Fitting a Nanobody to a Helical Site on a Caulobacter DUF4214 Protein

A surface that mixes hydrocarbon with charge poses two problems at once: a binder must cover the nonpolar groups closely, yet supply partners for any polar groups it takes out of water. The largely helical site considered here, on a DUF4214 domain-containing protein from an unclassified Caulobacter, sets leucines and a phenylalanine among glutamates and arginines. All structures and binding effects described below are computed, and none is measured.

Target sequence: MTAGDRFIQSAPLKARFRDAHERRAYQRALEVARRIVDDPSLLEKGRAFLDRFVKDDPRQRRGYALWIETLRLEPEQVVRLLIADDEQGAFLRETAPVFTTISPDMARQLTSRSA

Starting nanobody: QVQLQESGGGLVQAGGSLRLSCAASGRGPFIFGMGWFRQAPGKEREFVAAITWIAGTTNYADSVKGRFTISRDNAKNTVYLQMNSLKPEDTAVYYCAADFIGSGGLESDYWGQGTQVTVSS

A model of the two together, with the target as the first chain:
Amino acid sequence: MTAGDRFIQSAPLKARFRDAHERRAYQRALEVARRIVDDPSLLEKGRAFLDRFVKDDPRQRRGYALWIETLRLEPEQVVRLLIADDEQGAFLRETAPVFTTISPDMARQLTSRSA
Amino acid sequence: QVQLQESGGGLVQAGGSLRLSCAASGRGPFIFGMGWFRQAPGKEREFVAAITWIAGTTNYADSVKGRFTISRDNAKNTVYLQMNSLKPEDTAVYYCAADFIGSGGLESDYWGQGTQVTVSS
């Protein structure tokens, strides 16, 4: 069992969803969080994404403002915010930069299992 | 509607201290950050200090570094400005400002009505 697996098992997780789309998006975020706990260097890929795609675009900079600030935190704090069951967590999940690739099949597997 | 309410202004002698407060209220705001600007008579409004809500990242104007300290209480949606070693040049109306995160991202340019700070020599 990896550190990421232990983090997900112990975290207070979102349990209620408006629809299947929201549930699948949350399951993808859980896998992203698990991978970041196992490999914090994935946060650097997210920072590189932001540096490349938003640096000269005021609209993109405004849309990613929360992520730019959130990526100043320690990795464990970042992942806790990403999976939090609140408005801030939902906004972070909807606007997340690319940290790693989650296949559609993996996302479906996560949805069908309890954890 | 969002409301920003400043307090703590007043008259103080040079070398003295004041603590300003600004509380955000109204719709349940999702605050990105808060800060302070000031405007002396006949001058343009100038930046003083700001703090972000998540990471607590602070910024200060050079003219106040080492004398002023900004802090926040996230539970109360409140920002504070501790002003020490006050000088007559600090005399101004101090305005609270806030940025929020809404459905379209960062929303800026929310302002309080101002509180007067007067520093006598």

Numbering is sequential along each chain and follows no antibody convention. The nanobody meets the target through its three binding loops, with Phe30 and Phe32 in CDR1, Thr52, Ile54, Ala55 and Thr57 in CDR2, and Ile101 in CDR3. Every substitution is made in the nanobody. Each step modifies the best design so far, called the reference, and is compared with it.

Step 1. Tryptophan goes in place of Phe30, isoleucine in place of Thr57, and arginine in place of Leu106 in CDR3. Phe30 packs against target Leu66, Gln88 and Phe91, Thr57 hydrogen-bonds to target Glu69 and Arg72, and Leu106 has no steady contact. With these substitutions, predicted binding gets worse, and the starting design remains the reference. No reliable complex emerges. Isoleucine lacks threonine's hydroxyl, a plausible cost, but the three effects cannot be separated.

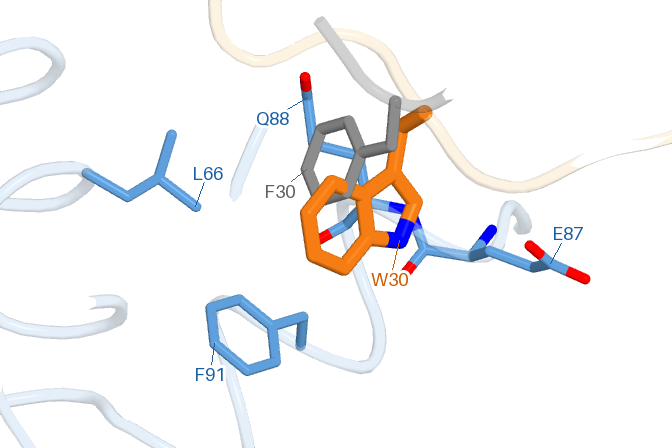
Tryptophan in place of Phe30 near target Leu66, Gln88 and Phe91, with the old side chain gray, the new one orange and target residues blue. Only one of the repeated predictions is pictured each time, with dashes for its possible hydrogen bonds; the discussion ignores those that don't recur across predictions.

Step 2. Asparagine replaces Thr52, which hydrogen-bonds to and lies against target Glu69, and leucine replaces Ile101, which touches target Phe91. Against the target, this variant is predicted to perform far worse than the reference. Its placement is uncertain. Both substitutions preserve polarity while altering shape, so fit may matter at one or both positions.

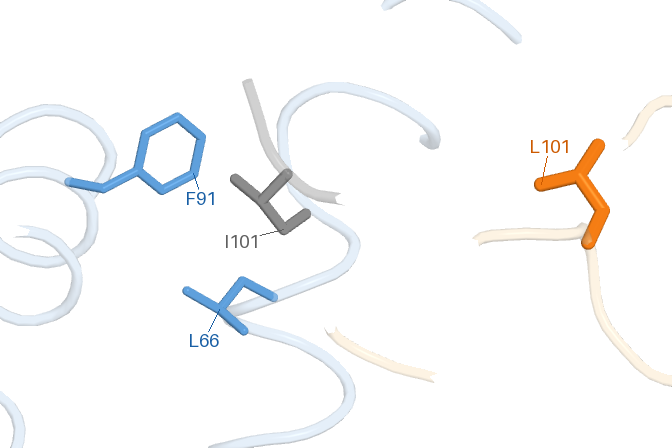
Leucine in place of Ile101, overlaid on the earlier pose, with target Leu66 and Phe91.

Step 3. CDR2 receives tyrosine in place of Thr52, serine in place of Ile54, and glutamine in place of Ala55. Thr52 and the Ala55 backbone hydrogen-bond to target Glu69, while Ile54 rests on target Leu66, Leu73 and Gln88. Introduced together, these are a large setback for computed binding. New contacts cannot be assigned. The loop may suffer both from added bulk near the glutamate and from lost hydrocarbon near the leucines.

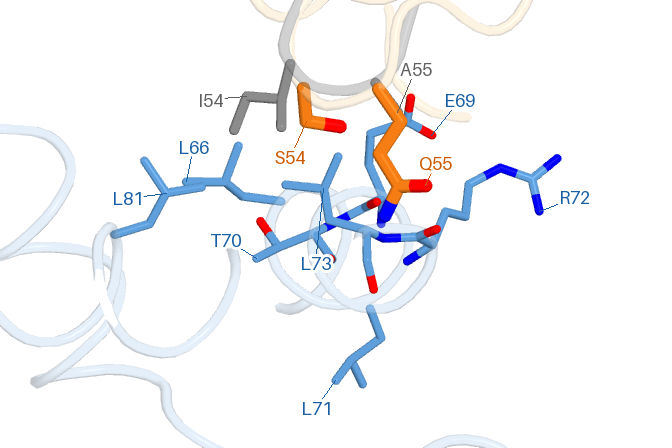
Serine in place of Ile54 and glutamine in place of Ala55, overlaid on the earlier pose, with target Leu66, Glu69, Arg72 and Leu73.

Step 4. Valine takes the place of Ala55, which sits against target Glu69 and Arg72, and threonine that of Ile101, beside target Phe91. Introduce the pair and what you get is a decline in predicted binding. The model settles on no convincing arrangement. Valine's branch could crowd CDR2, or threonine could cover the aromatic ring less well.

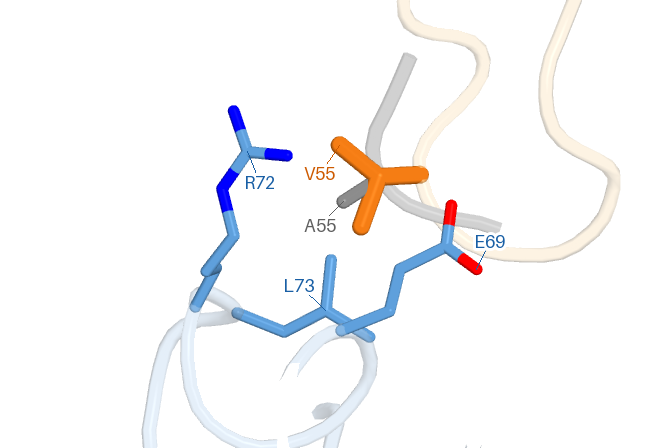
Valine in place of Ala55, with target Glu69, Arg72 and Leu73.

Step 5. Tyrosines replace Thr52 and Ala55, both in contact with target Glu69, and leucine replaces Gly102 of CDR3, which only grazes target Phe91. When it comes to this combination, modelled binding gets much worse. The binding geometry is unresolved. Three small residues grow at once, making crowding a reasonable guess.

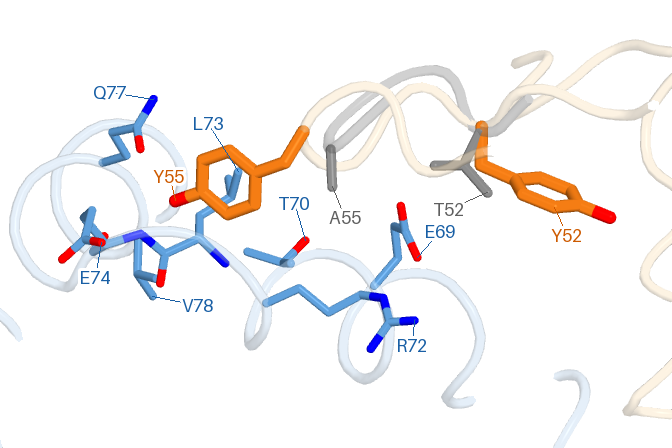
Tyrosines in place of Thr52 and Ala55, overlaid on the earlier pose, with target Glu69, Arg72 and Leu73.

Step 6. The sole substitution is tyrosine in place of Phe30, whose ring meets target Leu66, Gln88 and Phe91. The variant is predicted to perform far below the reference. No dependable pose is found, although only a hydroxyl has been added. The ring probably occupies a close, largely nonpolar space, where a hydroxyl would give up water without finding a partner.

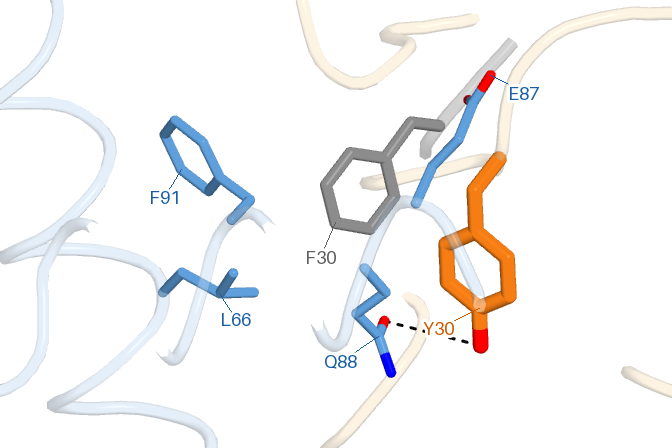
Tyrosine in place of Phe30, with target Leu66, Glu87, Gln88 and Phe91.

Step 7. Methionine replaces Phe30 and valine replaces Ile54, both of which touch target Leu66 and Gln88. Tryptophan also replaces Gly105 of CDR3, which brushes target Arg62. In this binder, the combination is a major setback for predicted binding. The interface is left undefined. Losing the flat ring or putting bulk in place of glycine could be responsible, but this step isolates nothing.

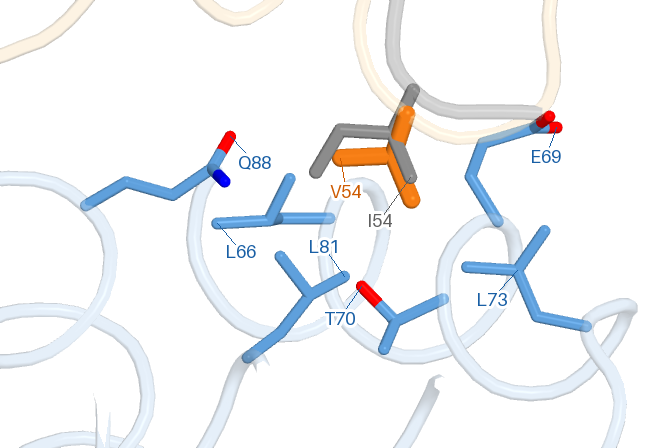
Valine in place of Ile54, with target Leu66, Thr70, Leu73 and Leu81.

Step 8. Tryptophan goes in place of Phe32, which lies across target Ala65, Leu66 and Glu69. Make this substitution and computed binding declines sharply. The nanobody can no longer be placed with confidence. Aromatic character is retained, so the likely difficulty is fitting a larger, fused ring against the helix.

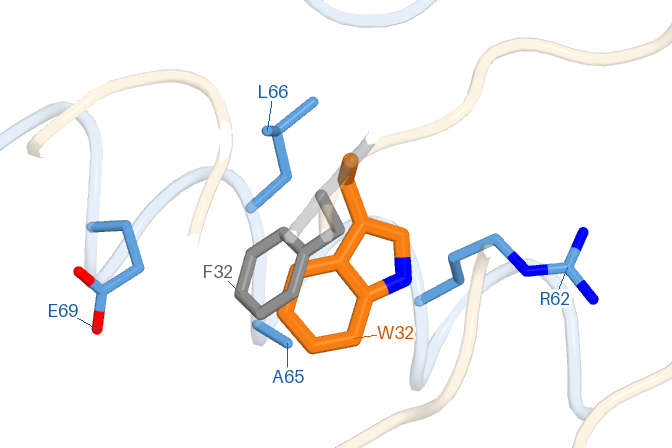
Tryptophan in place of Phe32, with target Ala65, Leu66 and Glu69.

Step 9. Methionine alone replaces Ala55, the residue against target Glu69 and Arg72. With methionine here, predicted binding gets far worse. No trustworthy pose results. Since even a flexible side chain is costly, this position probably has little spare room, a reading consistent with the earlier combinations containing valine, glutamine or tyrosine there.

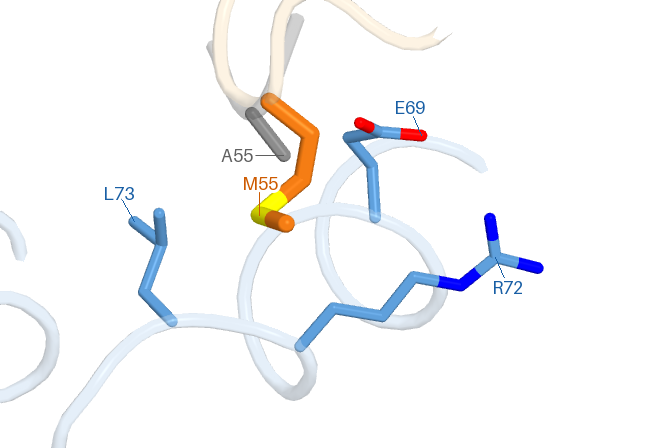
Methionine in place of Ala55, with target Glu69, Arg72 and Leu73.

Step 10. Leucine takes the place of Thr52, a hydrogen-bond partner of target Glu69. Against the target, the leucine variant is expected to perform much worse than the reference. Its contacts are uncertain, but leucine offers a carboxylate no side-chain hydrogen bond. The asparagine and tyrosine tried earlier could offer one, so threonine's compact shape may also count, though neither was tested alone.

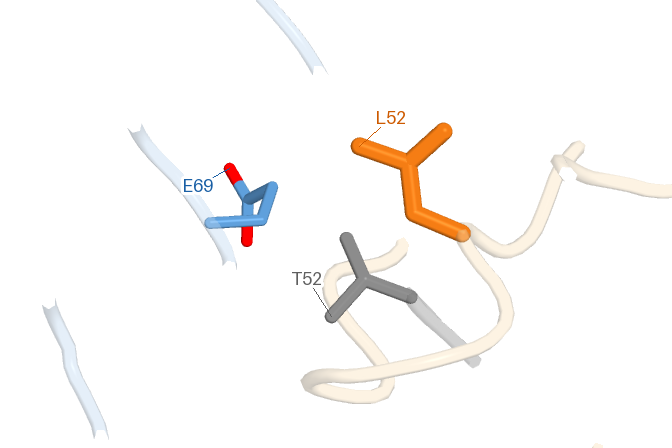
Leucine in place of Thr52, with target Glu69.

Step 11. Isoleucine replaces Phe32, arginine replaces Gly102, and serine replaces Gly105. Phe32 covers target Ala65, Leu66 and Glu69, while the glycines lightly touch target Phe91 and Arg62, respectively. Together the substitutions are a setback for modelled binding. The complex is poorly defined. Isoleucine may cover the helix less well than a phenyl ring, or CDR3 may need the backbone freedom of glycine.

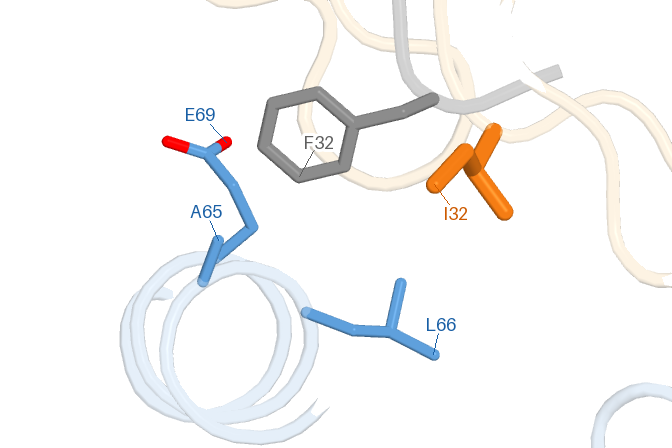
Isoleucine in place of Phe32, with target Ala65, Leu66 and Glu69.

Step 12. Arginine goes in place of Phe30, next to target Leu66, Gln88 and Phe91, and tyrosine in place of Gly105, at the edge of target Arg62. Introduce both and the result is a steep decline in predicted binding. No clear docking arrangement appears. A charge would be expected to suit the surroundings of position 30 poorly, although the new tyrosine may share the blame.

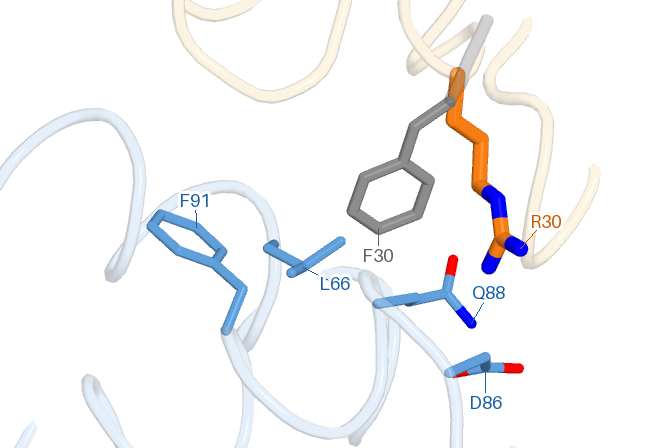
Arginine in place of Phe30, with target Leu66, Gln88 and Phe91.

Step 13. Tyrosine replaces Ile101, whose only steady contact is target Phe91. When it comes to this substitution, predicted binding gets better, and the variant becomes the reference. Tyr101 keeps the Phe91 contact, extends to target Leu66, and hydrogen-bonds to that leucine's backbone. The longer side chain apparently covers more nonpolar surface while finding a partner for its hydroxyl.

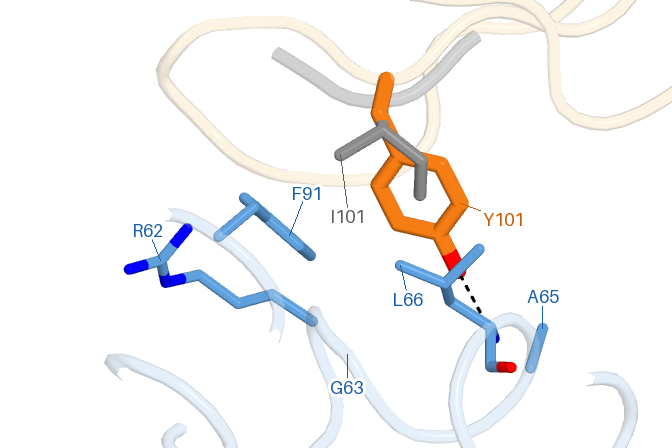
Tyrosine in place of Ile101, with target Arg62, Leu66 and Phe91.

Step 14. Serine replaces Phe30, histidine replaces Tyr101, and serine replaces Gly104 of CDR3. Both rings touch target Leu66 and Phe91, whereas the glycine has only marginal contact with target Arg62. This variant is computed to perform far worse than the reference. It yields no credible pose. Smaller, more polar residues at 30 and 101 probably strip the same hydrophobic patch of its cover, though their shares are unknown.

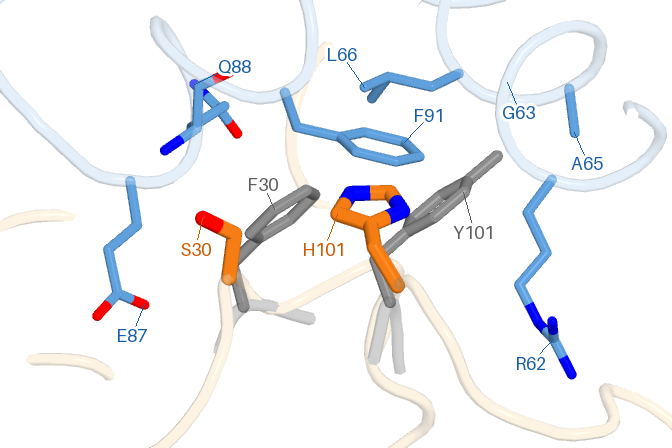
Serine in place of Phe30 and histidine in place of Tyr101, with target Leu66, Gln88 and Phe91.

Step 15. Tyrosine goes in place of Thr57, which in this reference hydrogen-bonds to target Glu69. Introduced on its own, it is a large setback for predicted binding. The model cannot position the variant reliably. Tyrosine carries its hydroxyl much farther from the backbone, so it probably cannot reproduce threonine's short link to the glutamate.

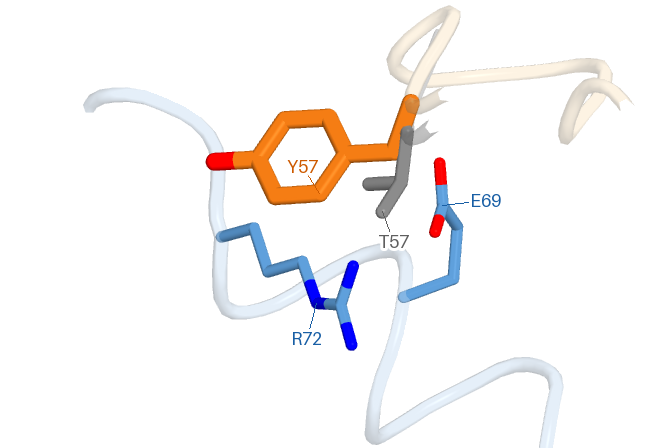
Tyrosine in place of Thr57, with target Glu69 and Arg72.

Step 16. Glycine replaces Pro29 in CDR1, which just reaches target Glu87, and tyrosine replaces Ser108 in CDR3, which has no steady contact. Make both substitutions and what you get is an improvement in predicted binding; both pass into the new reference. The Gly29 backbone hydrogen-bonds to Glu87, while Tyr108 makes no lasting contact. Tyr101 loses its bond to target Leu66 but gains packing against target Arg62. Glycine supplies the backbone NH that proline lacks, which may explain the gain, although it is not tested separately.

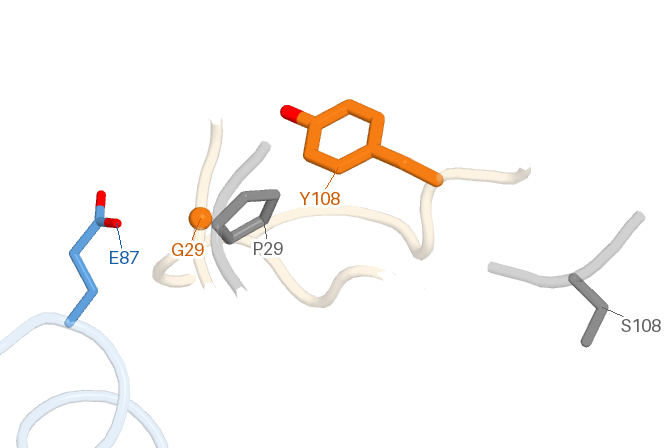
Glycine in place of Pro29 and tyrosine in place of Ser108, with target Glu87.

Step 17. Arginine replaces Ala55, still nestled against target Glu69 and Arg72. With this substitution, modelled binding gets far worse. No well-supported complex is obtained. A salt bridge to Glu69 might seem possible, but the result again suggests a shortage of space, perhaps compounded by repulsion from Arg72.

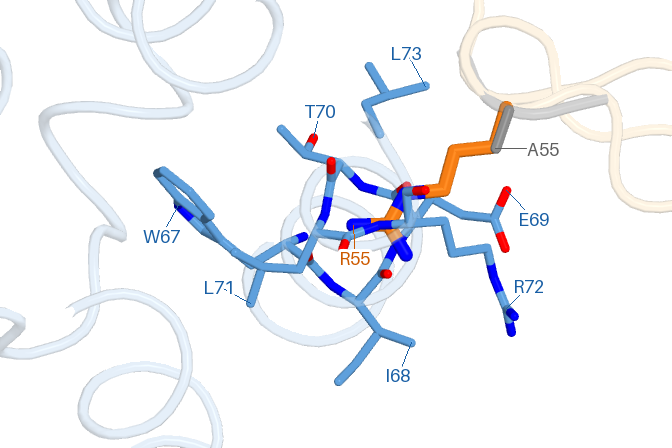
Arginine in place of Ala55, overlaid on the earlier pose, with target Glu69 and Arg72.

Step 18. Serine replaces Gly33 in CDR1, while valine replaces Phe100 and aspartate replaces Leu106 in CDR3. Leu106 now grazes target Arg62, and the other two have no steady contact. The variant is predicted to perform better than the reference and takes its place. Ser33 makes no regular contact, and Val100 and Asp106 only skim Arg62, so direct contacts do not explain the gain. A change in loop shape, or added negative charge near the arginine, could contribute.

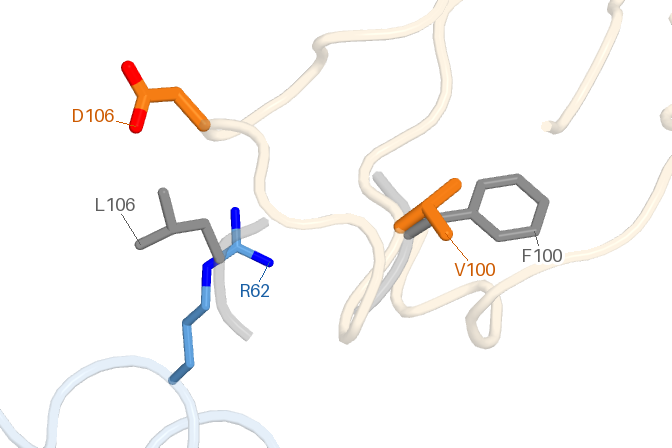
Aspartate in place of Leu106 and valine in place of Phe100, with the earlier binder overlaid on the new pose beside target Arg62.

Step 19. Valine alone goes in place of Ile54, which contacts target Leu66, Leu73, Leu81 and Gln88. In this binder, it is a roughly neutral change for predicted binding, and the reference keeps isoleucine. Val54 touches target Thr70 and Leu73, and Tyr101 loses its packing against Leu66. The patch seems to tolerate a slightly smaller branched hydrocarbon, which suggests that the loss in step 7 owes more to the other substitutions.

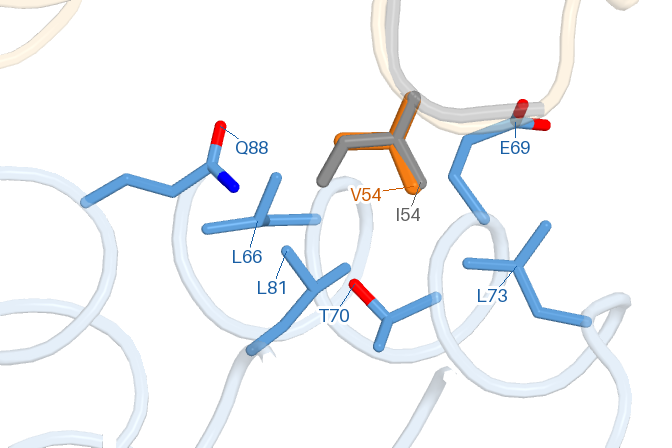
Valine in place of Ile54, with target Leu66, Thr70, Leu73, Leu81 and Gln88.

The best design is therefore that of step 18, carrying Gly29, Ser33, Val100, Tyr101, Asp106 and Tyr108. It is predicted to bind far better than the starting nanobody, and its interface is modelled with confidence.

Final nanobody: QVQLQESGGGLVQAGGSLRLSCAASGRGGFIFSMGWFRQAPGKEREFVAAITWIAGTTNYADSVKGRFTISRDNAKNTVYLQMNSLKPEDTAVYYCAADVYGSGGDEYDYWGQGTQVTVSS

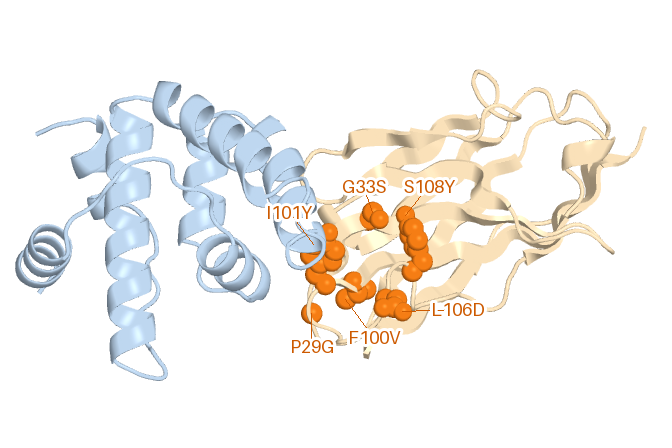
The whole final complex, with the target pale blue, the nanobody pale orange, and side chains that differ from the start as orange spheres.

The predictions favor aromatic cover for target Leu66 and its neighbors: phenylalanine at nanobody positions 30 and 32, and tyrosine at 101, the one substitution that improves computed binding in isolation. Position 54 suits isoleucine or valine against target Leu73. Around target Glu69 and Arg72, they favor short hydrogen-bonding threonines at 52 and 57 and a small alanine at 55.

Polar contacts complete the modelled interface. The nanobody's Gly29 backbone bonds to target Glu87. Target Arg62 forms a salt bridge with nanobody Asp99, a hydrogen bond with the Gly105 backbone, and another, through its own backbone, with Tyr101.

The predictions argue against a hydroxyl on the ring at 30, a larger ring at 32, and bulk at 52, 55 or 57. Replacing the CDR3 glycines at 102, 104 and 105 also looks unfavorable, though the evidence comes only from combined substitutions.